Side-chain substitutions in a minibinder against a GAF domain-containing protein

The starting design was a 68-residue minibinder that laid two helices against a GAF domain-containing protein from Alcaligenaceae. All structures and effects on binding were computed, not measured.

Target sequence: MDEMNDAATVSLAPPRPMLLLNEACAAARRCEADSVCHAVDKALGELVGHKLFAVYYLSHEARELVGIYSSRPADLPPGSPHPMGTPSWNDLVISRGQPYIGCDVDDLRWAYDDARQITDLGCTAVLNVPVVVKGETVGMVSLMHDKGWYCDEHVQLAMPFAYLLAPALAAARQLVEVAV

Starting binder: SEDDVYFEEDEDGNIYAYDAEGNEFEFDEEESEFLQDFVKRKKDLIDRHPELARPLIDFFKLIFRRER

Here is the predicted structure of the unmutated complex.
């Protein structure tokens, strides 16, 4: 009578993606921004894959994406601005809050004024997942990899992890305003 | 608004998910079991961050799809 493992997988062990989500939720419950960023970095590295992962908040006053976390801080330090988006990319990702997948250098040129800011980091594909709270884009996660790496299912895998960052993004926006 | 999702708990502790029009999302037995346990354990996070609900629903539907 050993068929519980075959038929009732839910009762025996949660799927690996759920385990990673539980770990990220535990970090989010502690309200520690660095811990959430690290947990999301780890989870999306395993579930999706990235050569470079970064988290950006959208500043109120400058309307600029500013980094709060990087998986490669020596190459892309926190505090660095996100590459300047074209008007089309800004409309899609920032104004409309829609994810963007850039598959190659031509897509990067569509998305950014200077695609070299991505290709100089050794990447030719991006996945941008904006975080929208009450109809407003408050920030974005960016995954970067080799040509053709990202697809629509990667958006669905990344979304809950990106949204766990909403409190950290909101806090970063508010702290900058207060510090001025 | 059609992307809005919310969870409700009945008197027995059962968790249900609804779209913006009030239609209940359908889950098979496995999906429902994991959804119930997850939402109950993470209710504090979900209540504070309602924008997380739709990403969670889509994530569960994806990871419990038996064959890709």
């Amino acid at each position: 009578m050993d068929e519980m493992n075959d038929a009732a997988t839910v009762s025996l062990a949660p799927p690996r993606p759920m385990l990673l989500l539980n770990e990220a939720c535990a970090a989010a419950r502690r309200c520690e921004a660095d811990s959430v960023c690290h947990a999301v970095d780890k989870a999306l590295g395993e579930l999706v894959g990235h050569k470079l992962f970064a988290v950006y908040y959208l500043s109120h006053e400058a309307r600029e994406l500013v980094g709060i976390y990087s998986s490669r801080p020596a190459d892309l330090p926190p505090g660095s601005p996100h590459p300047m988006g074209t008007p089309s990319w800004n409309d899609l990702v920032i104004s409309r809050g829609q994810p963007y997948i850039g598959c190659d250098v031509d897509d990067l040129r569509w998305a950014y004024d200077d695609a070299r800011q991505i290709t100089d980091l050794g990447c030719t594909a991006v996945l941008n997942v904006p975080v929208v709270v009450k109809g407003e884009t408050v920030g974005m996660v960016s995954l970067m990899h080799d040509k053709g790496w990202y697809c629509d299912e990667h958006v669905q895998l990344a979304m809950p992890f990106a949204y766990l960052l909403a409190p950290a993004l909101a806090a970063a926006r508010q702290l900058v305003e207060v510090a001025v | 608004s059609e992307d809005d999702v919310y969870f409700e708990e009945d008197e027995d502790g059962n968790i249900y998910a609804y779209d913006a029009e009030g239609n209940e999302f359908e889950f098979d037995e496995e999906e429902s079991e994991f959804l119930q346990d997850f939402v109950k354990r993470k209710k504090d996070l979900i209540d504070r961050h309602p924008e997380l609900a739709r990403p969670l629903i889509d994530f569960f539907k994806l990871i419990f799809r038996r064959e890709r």

On the binder's first helix, Phe34, Phe38 and Leu45 followed the target from Pro14 to Ala28, and Asp44 formed a salt bridge with target Arg29. On the second, Leu52 and Pro55 covered target Pro160 and Tyr163, while Phe59 reached between two target helices. Residues below belong to the binder unless assigned to the target.

1. Tyrosine in place of His49, with valine in place of Pro55, ranked far lower than the starting design, which remained the baseline. Tyr49 extended to target Val133 and Ala166, and Val55 kept proline's partners, but the Asp44 salt bridge and Leu45's contact with target Cys25 were lost. The added bulk may have displaced the first helix.

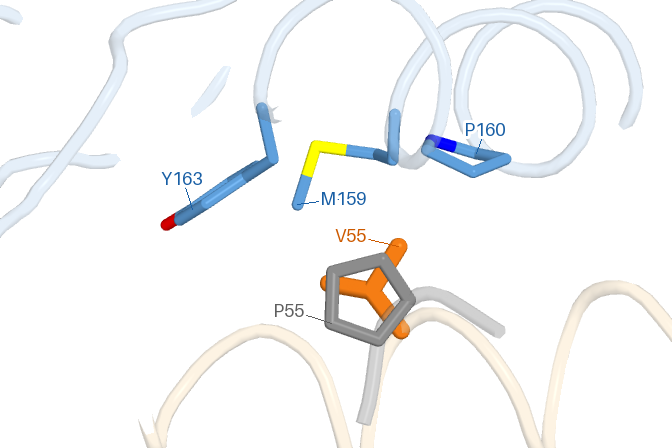
Valine (orange) in place of Pro55 (gray), beside target Met159, Pro160 and Tyr163 (blue). Here and below, any dashes link polar atoms that lie close in one sampled model; only those that persist from model to model count as bonds in the text.

2. Methionine in place of His49 raised predicted affinity and was carried forward. Where histidine had met only target Pro167, methionine also reached target Leu164, and Glu51 gained a hydrogen bond to the backbone of target Lys134. A flexible, nonpolar side chain probably suited this hydrophobic patch.

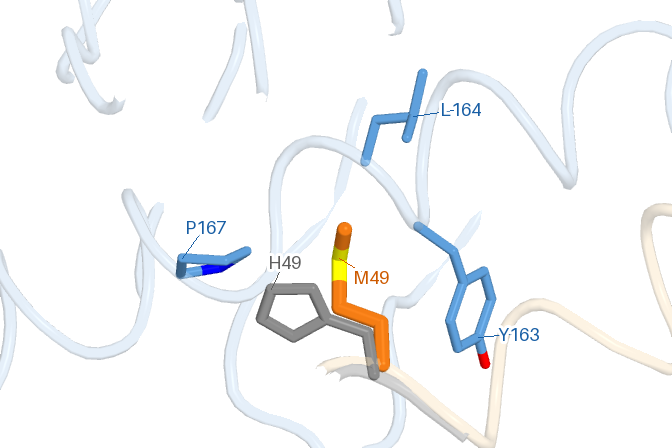
Methionine in place of His49, with target Tyr163, Leu164 and Pro167.

3. With glycine in place of Leu45, predicted affinity fell sharply. Leucine had rested against target Cys25 and Arg29, whereas glycine made no lasting contact, and the polar links from Arg41 and Asp44 to that arginine disappeared. Glycine's flexibility may also have loosened the helix.

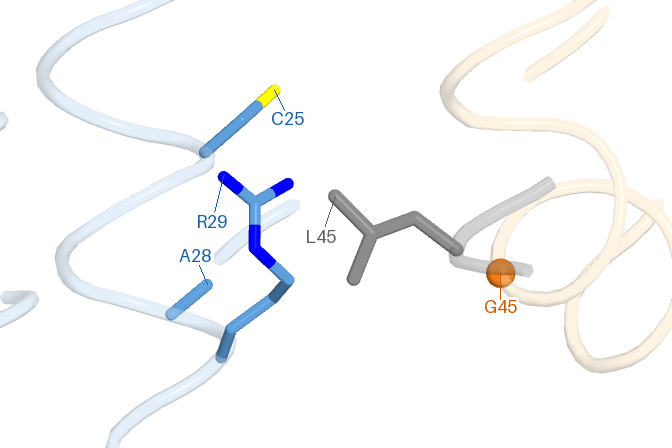
Glycine in place of Leu45, with target Cys25, Ala28 and Arg29.

4. Methionine in place of Leu45 and lysine in place of Leu62 together ranked far lower. The leucines had touched different target helices, around target Cys25 and Leu157 respectively. The variant could not be placed reliably, leaving no new contacts to interpret.

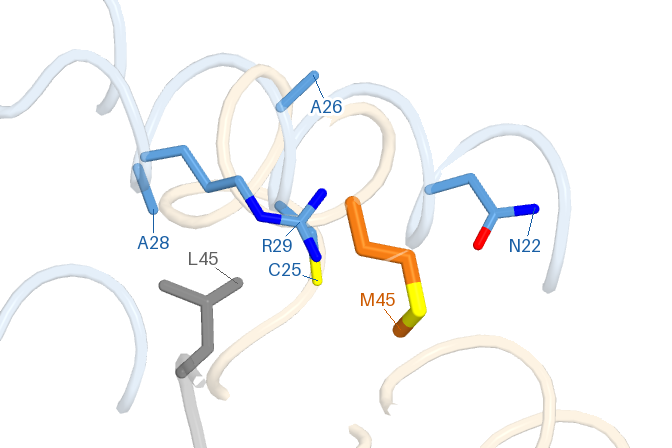
Methionine in place of Leu45, overlaid on the baseline pose near target Cys25, Ala28 and Arg29.

5. Leucine in place of Phe34, with asparagine in place of Lys42, was predicted to be beneficial, and both entered the baseline. Leu34 kept the ring's partners. Asn42 retained a hydrogen bond to target Asn22 and added one to target Arg29, whose positive charge had lain close to the lysine's. Relief of that repulsion may have outweighed the loss of the Asp44 salt bridge, although neither substitution was tested alone.

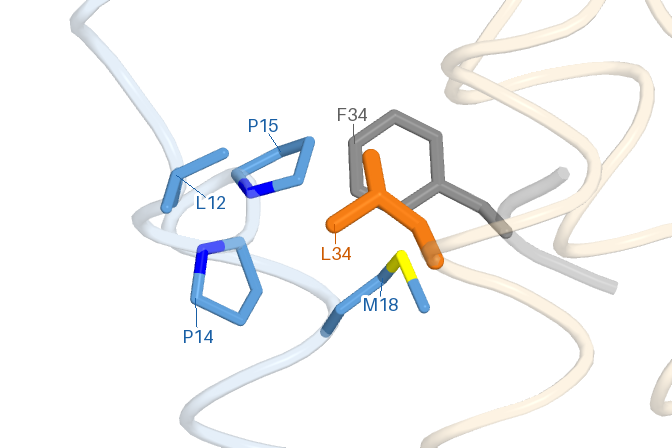
Leucine in place of Phe34, with target Pro14, Pro15 and Met18.

6. Valine in place of Tyr6 and aspartate in place of Glu51 left the ranking about level and were not retained. Position 6 made no stable target contact in either form, and Asp51 reproduced glutamate's packing and its hydrogen bond to target Lys134.

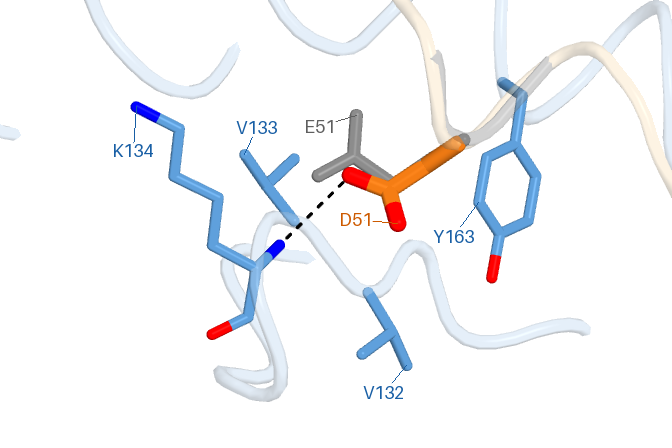
Aspartate in place of Glu51, with target Val133, Lys134 and Tyr163.

7. This step combined phenylalanine in place of Leu34, serine in place of Phe38, isoleucine in place of Met49 and histidine in place of Arg66. Predicted affinity fell. Phe38 had covered target Met18, Leu21, Asn22 and Cys25, while serine only grazed the first two. Lost hydrophobic cover was a plausible cause, though not isolated, and a new hydrogen bond from His66 to target Glu153 did not rescue the variant.

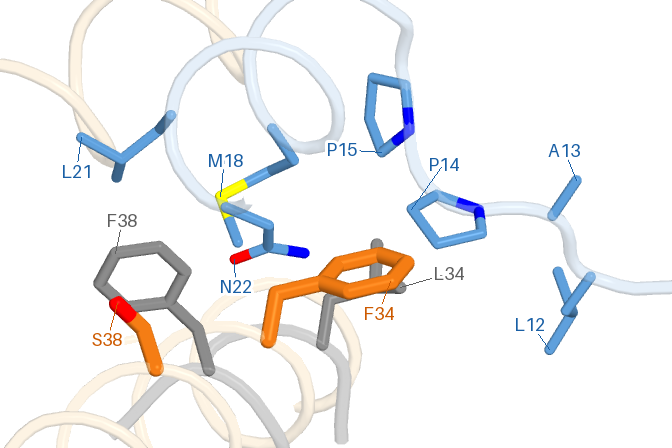
Phenylalanine in place of Leu34 and serine in place of Phe38, with target Pro14, Pro15, Met18 and Leu21.

8. Arginine in place of both Glu29 and Phe59 was predicted to be strongly deleterious, and no dependable binding mode emerged. Glu29 had lain outside the interface, but Phe59 had nestled among target Pro17, Met18, Leu21, Leu157, Pro160 and Phe161. The cost of burying a charge in that nonpolar pocket was the likelier explanation.

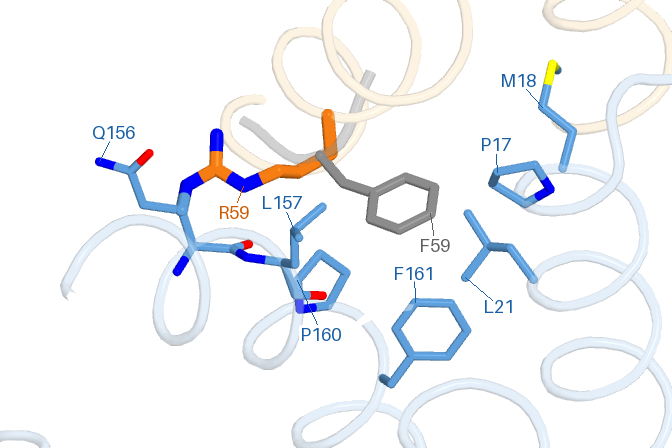
Arginine in place of Phe59, with target Pro17, Leu21, Leu157 and Phe161.

9. A variant with tyrosine in place of Asn42, methionine in place of Pro55, leucine in place of Phe64 and phenylalanine in place of Arg66 ranked lower. Tyr42 leaned on target Arg29 without asparagine's hydrogen bond to it, and Leu64 lost hold of target Met18. These losses may have outweighed the restored Asp44 salt bridge and new packing by Phe66, but the four effects could not be separated.

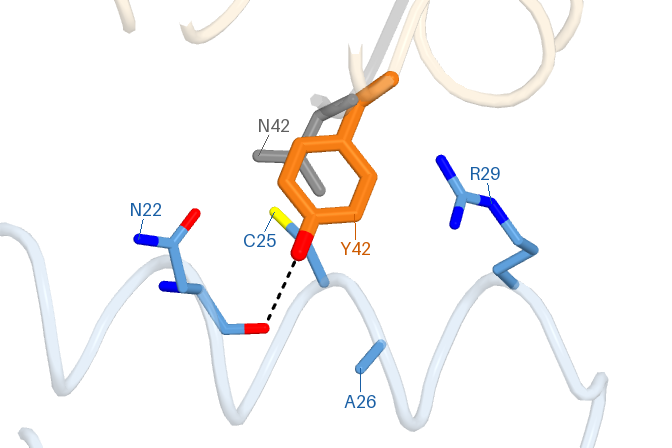
Tyrosine in place of Asn42, with target Asn22, Cys25 and Arg29.

10. Aspartate in place of Glu51, now alone, was predicted to be neutral, and the baseline stood. The shorter acid still touched target Val133 and Tyr163 and bonded to the backbone of target Lys134, so either length appeared sufficient.

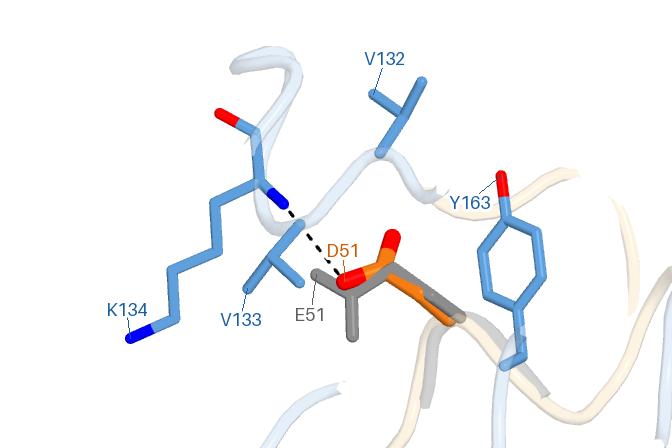
Aspartate in place of Glu51, beside target Val132, Val133, Lys134 and Tyr163.

11. Lysine in place of Leu62, by itself, ranked about the same and was not kept. It gave up target Leu157 but stayed against target Glu153, an acidic neighbor compatible with its charge. This tolerance pointed to Met45 as the problem in step 4, although the baseline had since changed.

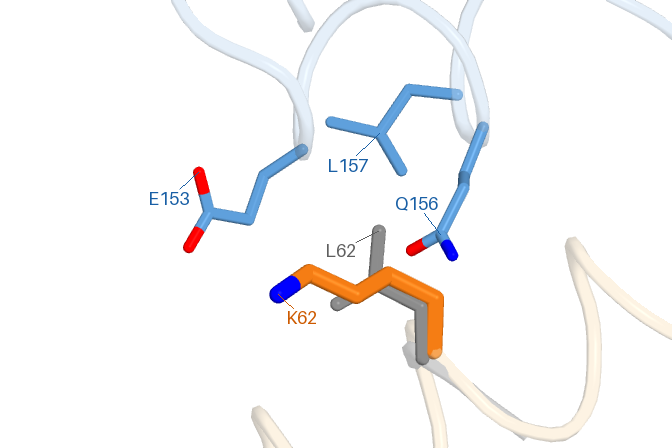
Lysine in place of Leu62, with target Glu153, Gln156 and Leu157.

12. Alanine in place of Leu34 lowered predicted affinity. Leucine had spanned target Pro14, Pro15 and Met18, whereas alanine merely brushed the methionine. A methyl group was apparently too small to cover this nonpolar surface.

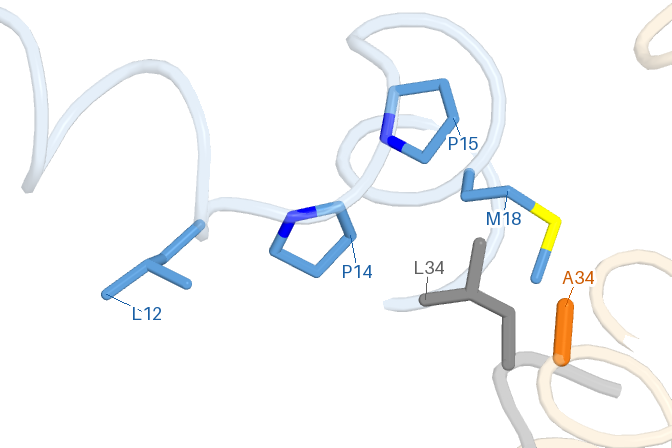
Alanine in place of Leu34, with target Pro14, Pro15 and Met18.

13. With threonine in place of Leu62, predicted affinity held roughly steady, and leucine stayed. Threonine preserved the contacts with target Glu153 and Leu157 and added target Gln156. This partly polar site seemed not to need a large hydrophobic residue.

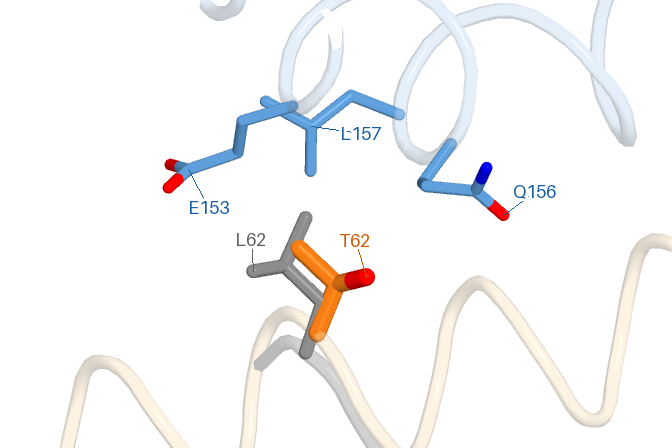
Threonine in place of Leu62, with target Glu153, Gln156 and Leu157.

14. Aspartate in place of Glu33, isoleucine in place of both Glu51 and Leu52, and methionine in place of Arg66 were jointly predicted to be neutral and were set aside. Ile51 kept its packing but lost the hydrogen bond to target Lys134, while position 52 exchanged target Pro160 for target Tyr163 and Leu164. These changes were perhaps minor, or offset one another.

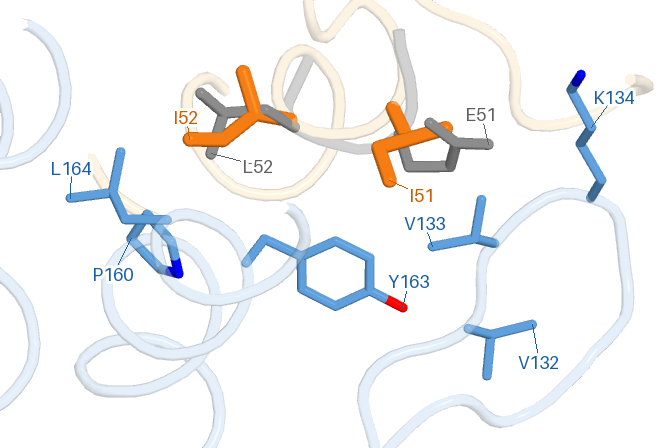
Isoleucine in place of Glu51 and Leu52, with target Val133, Lys134, Pro160, Tyr163 and Leu164.

15. Aspartate in place of Glu30, arginine in place of Glu33, threonine in place of Gln36 and methionine in place of Glu67 together ranked higher and became the baseline. Asp30 and Arg33 settled against target Leu12 and Ser11 respectively, on a loop the glutamates had only skimmed. Met67 offered target Pro15 a less polar partner, and Thr36 stayed off the interface. Closer packing along this loop may have helped, but no single substitution could be credited.

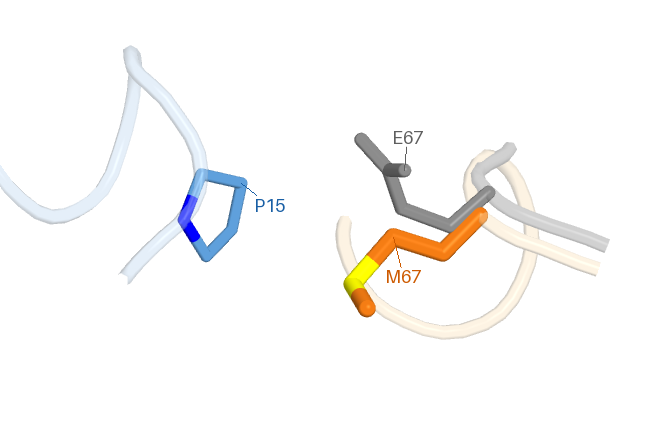
Methionine in place of Glu67, with target Pro15.

16. Tyrosine in place of Arg41, with leucine in place of Arg48, left predicted affinity essentially unchanged, and neither was adopted. Tyr41 lay against target Asn22, which arginine had scarcely reached, while position 48 remained out of contact. The added packing brought no evident benefit.

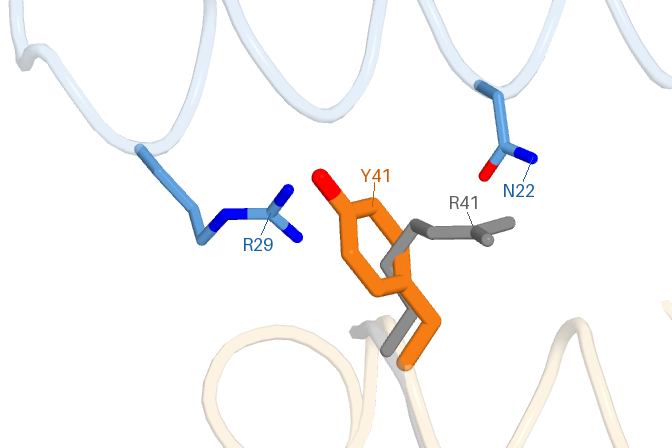
Tyrosine in place of Arg41, with target Asn22 and Arg29.

The best design came from step 15 and carried Asp30, Arg33, Leu34, Thr36, Asn42, Met49 and Met67. It ranked far higher than the start, with a confidently predicted interface.

Final binder: SEDDVYFEEDEDGNIYAYDAEGNEFEFDEDESRLLTDFVKRNKDLIDRMPELARPLIDFFKLIFRRMR

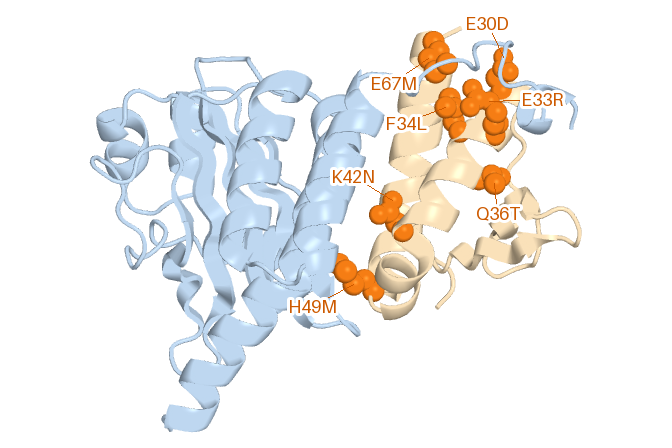
The final complex, with the target pale blue, the binder pale orange and the substituted side chains as orange spheres.

Against this target, the predictions favored a hydrophobic core: Phe59 between the target helices, Phe38 over target Met18 and Leu21, Leu45 on target Cys25, and a sizable nonpolar residue at position 34. Around it they preferred methionine at 49 and, as parts of combined substitutions, a neutral hydrogen-bonding residue at 42 and closer contact with the target loop from Ser11 to Pro15. Positions 51 and 62 tolerated variety. The predictions disfavored trimming Leu34 or Leu45 and, with less certain attribution, serine at 38, methionine at 45, arginine at 59 and replacement of Pro55.